The binder covers a surface of strands and loops on a DUF1918 domain-containing protein from Actinomycetota, where hydrophobic side chains lie among polar and charged ones. The binder is a nanobody of 114 residues. All structures and binding outcomes here are computed, and none has been measured in an experiment.

Target sequence: MEIGTRVEVRNNFDHEWARGFEVIEVDMVSEEPAYRVKRTADGRPLPVWFTEDSIREERRGRGMWWV

Starting nanobody: QVQLQESGGGLVQAGGSLRLSCAASGSVTSLNDSGWYRQAPGKQREFVAISLGSFLLYAGSVKGRFTISRDNAKNTVYLQMNSLEPEDTAVYYCNVWQGGTDYWGQGTQVTVSA

Co-folded model of the target and the binder:
């Protein structure tokens, strides 16, 4: 995933996913890539690095697009 | 303007518990976007816990031990700290995000002895 990708993130409390975030930073220093995000609506950055099991691309709203 | 005042800090032995409170006053519209940060001597301030409405995030070092919560009727944010370790020793700061701006309290000292 690259900077600018719209994503959902999973919280580390009840593990539910939330929409409306965007990747702003990628860290590839270790074997596990880590990502920082901002909330798209107001640009609030989150102070957490998300590992790949806690971040995923947000599906676009035009169904039938995934091939 | 939003004003934040932390309380509940103190000295506790390792394995103990504390509950921090953050009273918000002034032009507060919501505590949905609130959090706790901490700063130990000689270190940068670090994230501890944040709330984005019902979406909660914790620093890995405190997950499972600390719980952020709020009481909207009292305009108060809480941090319940259990199983405290000496490494949790720091000044703890309350934070509220409102109108594109971060608001901060003055901090409360938490000291955990071995």
């Amino acid at each position: 995933m690259e900077i600018g990708t719209r994503v959902e993130v999973r919280n580390n409390f009840d593990h539910e996913w939330a929409r409306g975030f965007e990747v702003i930073e990628v860290d590839m220093v270790s074997e596990e890539p880590a990502y920082r995000v901002k909330r798209t609506a107001d640009g609030r950055p989150l102070p957490v690095w998300f590992t790949e099991d806690s971040i995923r691309e947000e599906r676009r709203g035009r169904g039938m697009w995934w091939v | 303007q939003v004003q934040l005042q932390e309380s509940g800090g103190g000295l506790v032995q390792a394995g103990g518990s504390l509950r921090l409170s953050c009273a918000a006053s002034g032009s507060v519209t919501s505590l949905n976007d609130s959090g706790w940060y901490r700063q130990a001597p000689g270190k940068q301030r670090e994230f501890v816990a944040i709330s984005l409405g019902s979406f909660l995030l914790y620093a890995g070092s405190v997950k499972g031990r600390f719980t952020i919560s709020r009481d909207n009727a009292k305009n108060t944010v809480y941090l319940q700290m259990n199983s405290l370790e000496p490494e949790d020793t720091a000044v703890y700061y309350c934070n509220v995000w409102q109108g594109g701006t971060d608001y901060w309290g003055q901090g409360t000292q938490v000291t955990v002895s071995a």

Numbering runs sequentially along each chain, without an antibody scheme. Residues belong to the binder unless marked as the target's. Each design is compared with its parent, the best design so far.

## Design 1

L52 in CDR2 rests against target F21 and L46. How does L52Q compare with the parent?

Prediction: It probably underperforms. Glutamine hydrogen-bonds to target R39 and touches target R44 and L46, but leaves target F21. The new bond may not repay the loss of hydrophobic packing.

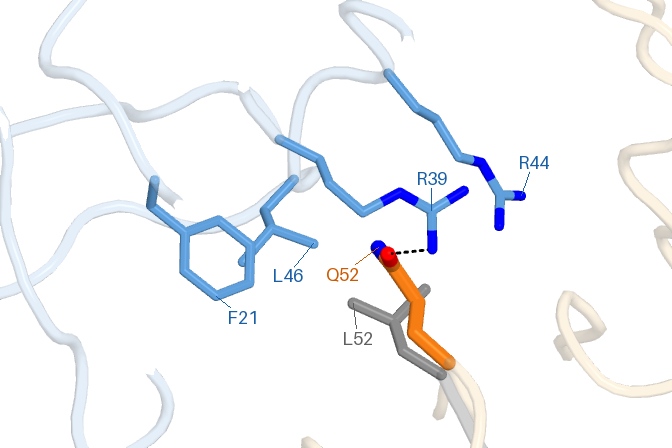
L52Q beside target F21, R39, R44 and L46, with the old side chain gray, the new one orange and target residues blue. Here and below, any dashes link polar atoms that lie close in one sampled model; the discussion ignores those that don't recur across predictions.

## Design 2

S34 in CDR1 has no steady contact, L56 in CDR2 grazes target N11, and W97 in CDR3 hydrogen-bonds to target D42 and lies against target R44. Is S34A+L56I+W97Y a help or a hindrance?

Prediction: Neither, really, so the parent stays. A34 remains free, I56 reaches target F13, and Y97 keeps the packing but loses the hydrogen bond. D102 gains a salt bridge to target R44, so gains and losses may cancel.

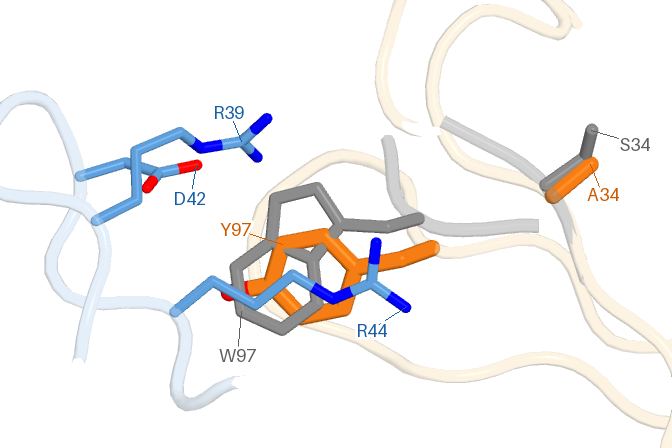
W97Y and S34A, shown with target R39, D42 and R44.

## Design 3

L57 in CDR2 sits against target N11 and F50. What does L57P do to affinity?

Prediction: It reduces it, and no reliable bound arrangement emerges. Proline restricts the backbone and lacks an amide hydrogen, which may distort this stretch of CDR2.

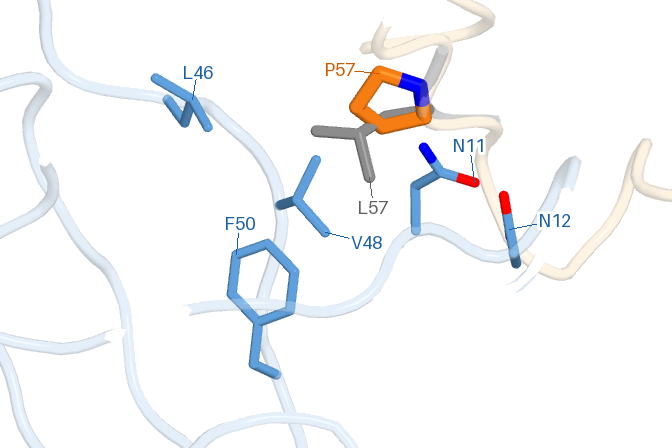
L57P among target N11, N12, L46, V48 and F50.

## Design 4

In CDR2, I50 touches target P47 and L56 skims target N11. Does I50V+L56F affect binding?

Prediction: It doesn't appear to, and neither change is kept. The shorter valine still reaches target P47. F56 meets target F13 while L52 loses target F21, possibly an even trade.

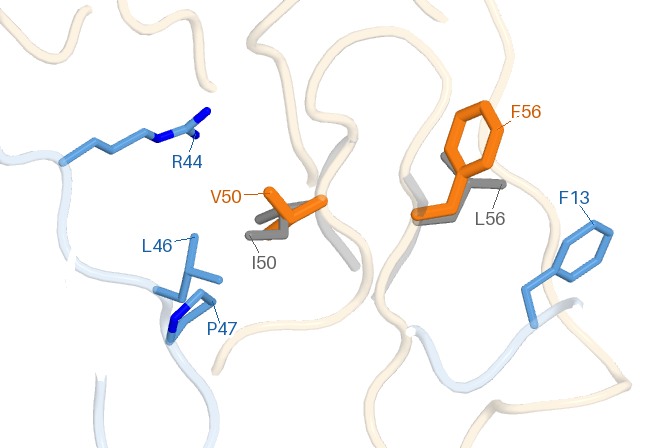
I50V and L56F with target F13, R44, L46 and P47.

## Design 5

V28, T29 and S34 in CDR1 make no lasting contact with the target. How does V28I+T29S+S34A fare against the parent?

Prediction: It probably matches the parent, which stays. The replacements make no lasting contact either, likely explaining why these mild changes are tolerated.

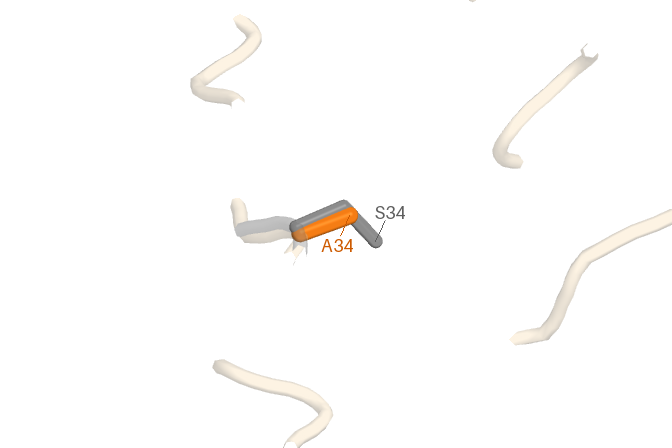
S34A, with no target residue near enough to draw.

## Design 6

Y58 in CDR2 leans on target F13 and makes a backbone hydrogen bond to target N12, while D102 in CDR3 has no steady partner. Does Y58F+D102F help or hinder binding?

Prediction: It helps, and this becomes the parent. F58 keeps tyrosine's contacts, and F102 settles against target R44 and P45. Nearby, D33 meets target R44 and no longer crowds the like charge of target D42, while W97 adds target G43. The new aromatic packing is a plausible cause, though neither change is tested alone.

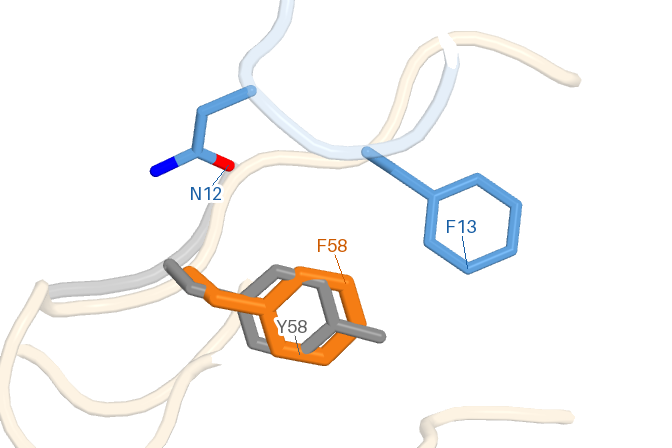
Y58F beside target N12 and F13.

## Design 7

F58 contacts target N12 and F13, T101 in CDR3 has no steady contact, and F102 covers target R44 and P45. What happens to affinity with F58Y+T101V+F102D?

Prediction: It falls. Y58 holds the same contacts, but neither V101 nor D102 engages the target, and D33 again lies near the negative target D42. This fits a useful role for a ring at 102 without isolating it.

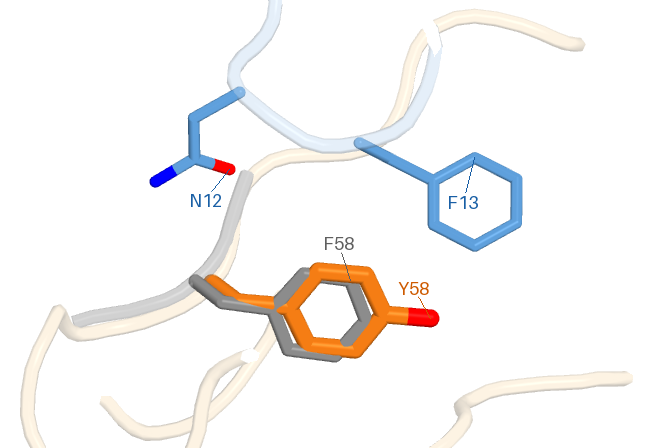
F58Y beside target N12 and F13.

## Design 8

L57 lies against target N11 and F50. Does L57T make a difference to binding?

Prediction: It seems to: binding improves, and T57 is carried forward. Threonine still touches target N11 and hydrogen-bonds to both the backbone and side chain of target N12. A small hydroxyl-bearing residue apparently suits this polar loop, enough to outweigh losing target F50 and the salt bridge from D33 to target R44.

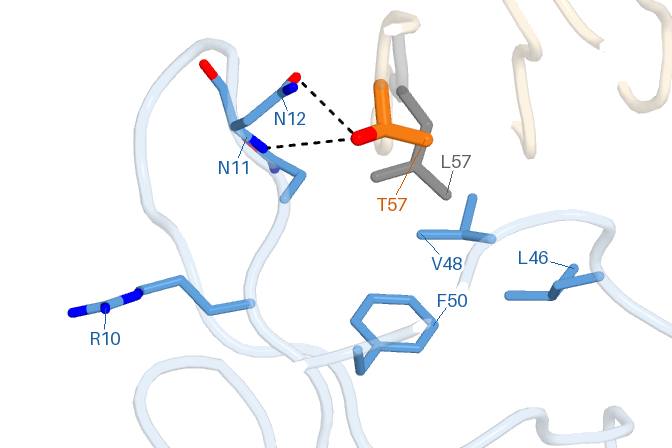
L57T with target R10, N11, N12 and F50.

## Design 9

F102 rests on target R44 and P45. How does F102Y measure up to the parent?

Prediction: It probably comes out level, so F102 stays. Tyrosine keeps the packing and hydrogen-bonds to target R44 and the backbone of target P45, while D33 regains its bridge to target R44. The added polar contacts may do little more than replace bonds to water.

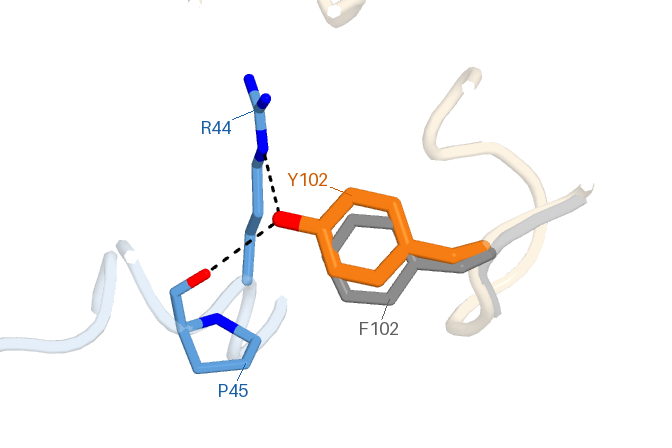
F102Y beside target R44 and P45.

## Design 10

I50 contacts target P47, while T57 touches target N11 and bonds to target N12. What is the verdict on I50R+T57P?

Prediction: A major hindrance, leaving no dependable placement on the target. Arginine brings a long, charged chain to a hydrophobic contact, and proline removes the bonding hydroxyl. Proline is also unfavorable alone in design 3, so arginine's share is unknown.

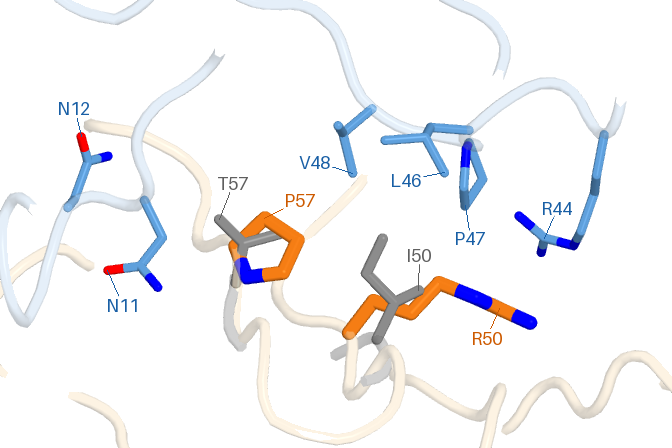
T57P and I50R with target N11, N12, P47 and V48.

## Design 11

L56 now touches target F13, and T57 engages target N11 and N12. W97 lies along target D42 to P45, hydrogen-bonding to the aspartate. What does L56S+T57N+W97D do to affinity?

Prediction: It reduces it sharply, and the complex is too uncertain to read contacts from. Replacing a broad ring with a negative charge near target D42 is a plausible cause, but the three changes cannot be separated.

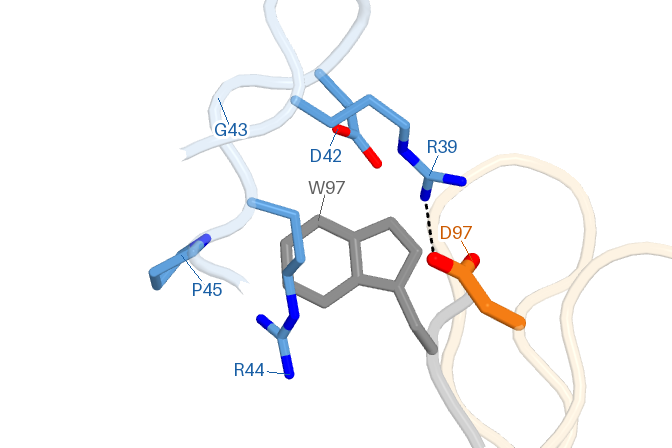
W97D with target R39, D42, G43, R44 and P45.

## Design 12

L56 leans against target F13. Does L56N alter binding?

Prediction: It seems to: binding improves, and this is the new parent. Asparagine only brushes target N11, N12 and F13, so its own contacts do not explain the gain. The effect may be indirect, since D33 recovers its salt bridge to target R44 and no longer sits close to target D42.

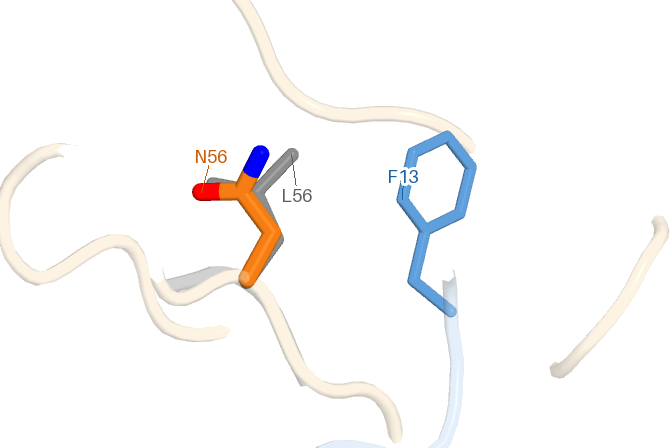
L56N beside target F13.

## Design 13

F55 in CDR2 nestles among target V9, R10, N11, A18 and F50. How does F55M compare with the parent?

Prediction: It probably falls far short. Methionine keeps only target N11, and D33 loses its bridge to target R44. A slender, flexible chain seems unable to cover the patch that a flat ring spans.

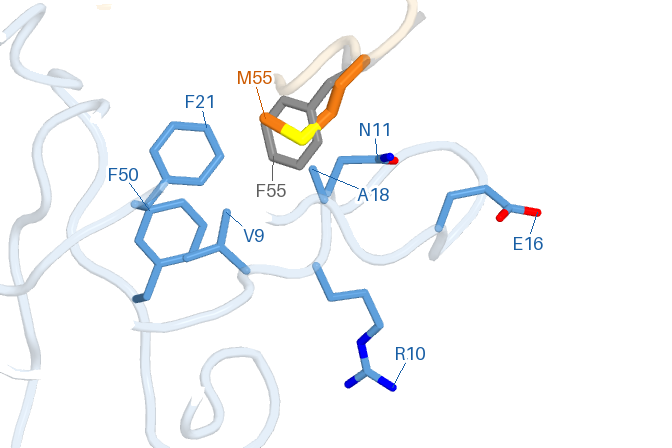
F55M among target V9, R10, N11, A18 and F50.

## Design 14

S54 in CDR2 just grazes target D14. Is S54D a help, a hindrance or neither?

Prediction: Neither, and serine stays. Aspartate makes the same glancing contact, probably too slight for the two negative charges to matter.

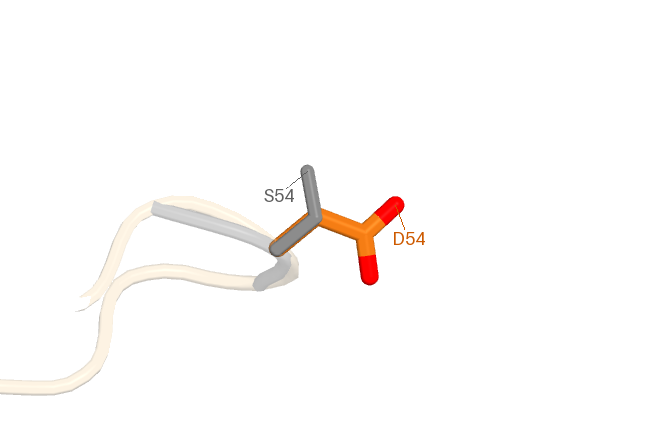
S54D, with no target residue close enough to show.

## Design 15

T29 and S34 have no steady partners, while F55 contacts target V9, R10, N11, A18 and F50. How does affinity respond to T29S+S34A+F55W?

Prediction: It rises, and all three changes are carried forward. W55 keeps those contacts, adds target E16, and hydrogen-bonds to the target backbone at V9 and E16. Its larger ring and NH donor are the likely cause, though it is not tested alone: S29 and A34 make no steady contact and are also part of the neutral design 5.

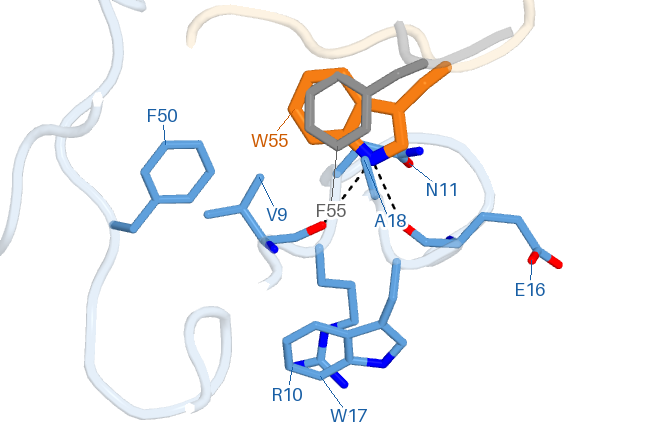
F55W among target V9, R10, N11, E16, A18 and F50.

## Design 16

D33 in CDR1 forms salt bridges with target R39 and R44. Does D33V affect binding?

Prediction: It seems to: binding weakens greatly, with no trustworthy bound structure. Valine cannot pair with either arginine, which suggests that the negative charge anchors this side of the interface.

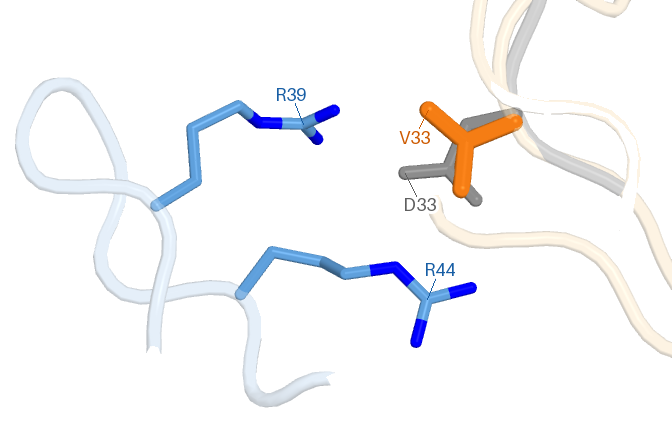
D33V laid onto the parent's pose, with target R39 and R44.

## Design 17

W55 spans target V9, R10, N11, E16, A18 and F50 and bonds to the target backbone. How does W55L fare against the parent?

Prediction: It probably underperforms by a wide margin. Leucine reaches only target N11 and A18 and offers no side-chain hydrogen bond, while T57 loses its bond to the backbone of target N12. As with methionine, hydrophobic character alone appears insufficient.

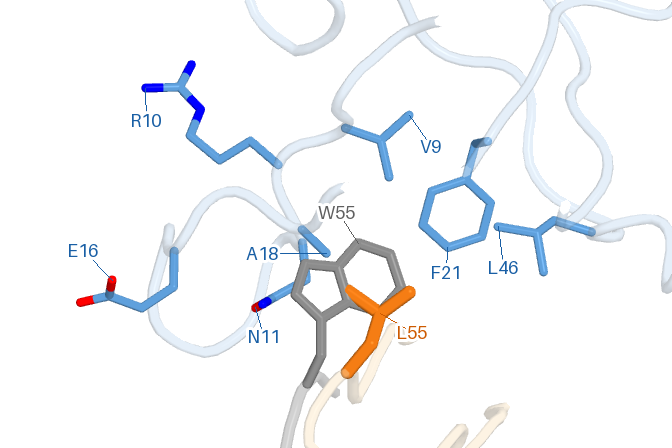
W55L with target V9, R10, N11, E16 and A18.

## Design 18

L52 touches target L46, N56 skims target N11 and F13, and F102 rests on target R44. Does L52E+N56E+F102Q help or hinder?

Prediction: It hinders severely, and the binder cannot be placed with confidence. Two hydrophobic contacts turn polar and CDR2 gains two negative charges, any of which could contribute.

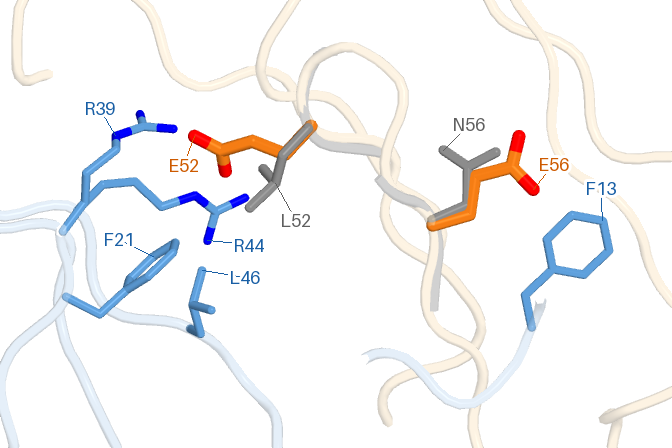
L52E and N56E laid onto the parent's pose, with target F13, F21, R39, R44 and L46.

## Design 19

D33 pairs with target R39 and R44, while N56 lightly touches target N11 and F13. What does D33G+N56P do to affinity?

Prediction: It lowers it steeply, and no convincing complex forms. Glycine removes the charge that pairs with the arginines, echoing D33V, though proline may also strain CDR2.

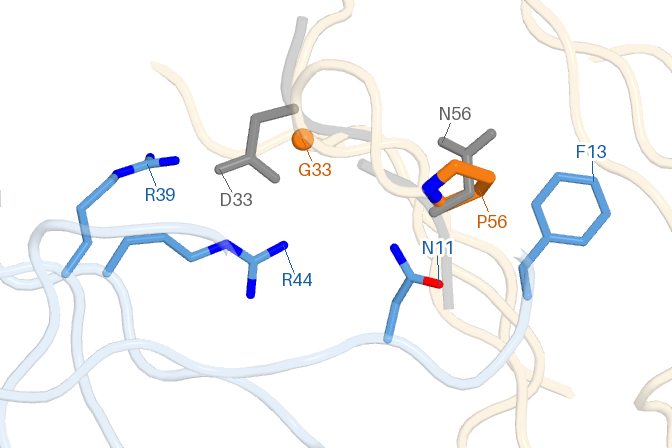
D33G and N56P laid onto the parent's pose, with target N11, F13, R39 and R44.

## What does this target want from a binder?

The best overall is design 15, which is predicted to bind far better than the start, with a confidently modelled interface. It carries T29S+S34A+F55W+L56N+L57T+Y58F+D102F.

Final nanobody: QVQLQESGGGLVQAGGSLRLSCAASGSVSSLNDAGWYRQAPGKQREFVAISLGSWNTFAGSVKGRFTISRDNAKNTVYLQMNSLEPEDTAVYYCNVWQGGTFYWGQGTQVTVSA

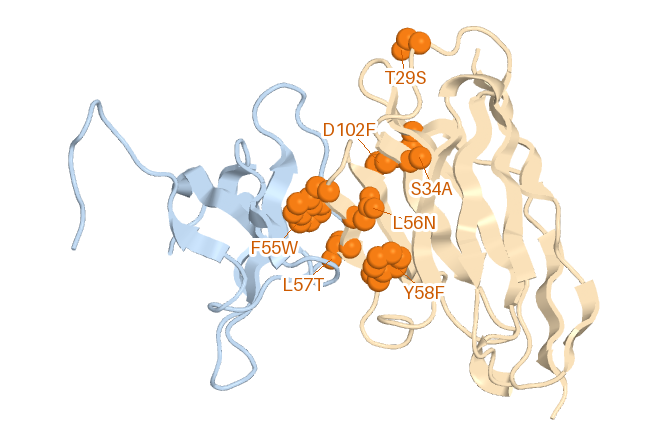
The whole final complex, with the target pale blue, the binder pale orange and side chains that differ from the start as orange spheres.

In CDR2, the predictions favor a large aromatic at 55, preferably tryptophan, over the target patch around V9, N11 and A18. They favor threonine at 57 to hydrogen-bond with target N12, beside a ring at 58 against target F13. Asparagine is preferred to leucine at 56, although it makes little contact.

Around the target's arginines, they favor aspartate at 33 to bridge target R39 and R44, and aromatics at 97 and 102 along the target loop from D42 to P45. Phenylalanine and tyrosine serve about equally at 102. Hydrophobic contacts complete the modelled site, with L52 on target L46, and I50 and the framework residues Y37 and F47 on target P47.

The predictions argue against removing the charge at 33, replacing the ring at 55 with methionine or leucine, making 52 polar, or putting proline at 57. Mild changes at 28, 29, 34 and 54 appear to matter little, and extra hydrogen bonds alone do not guarantee stronger predicted binding.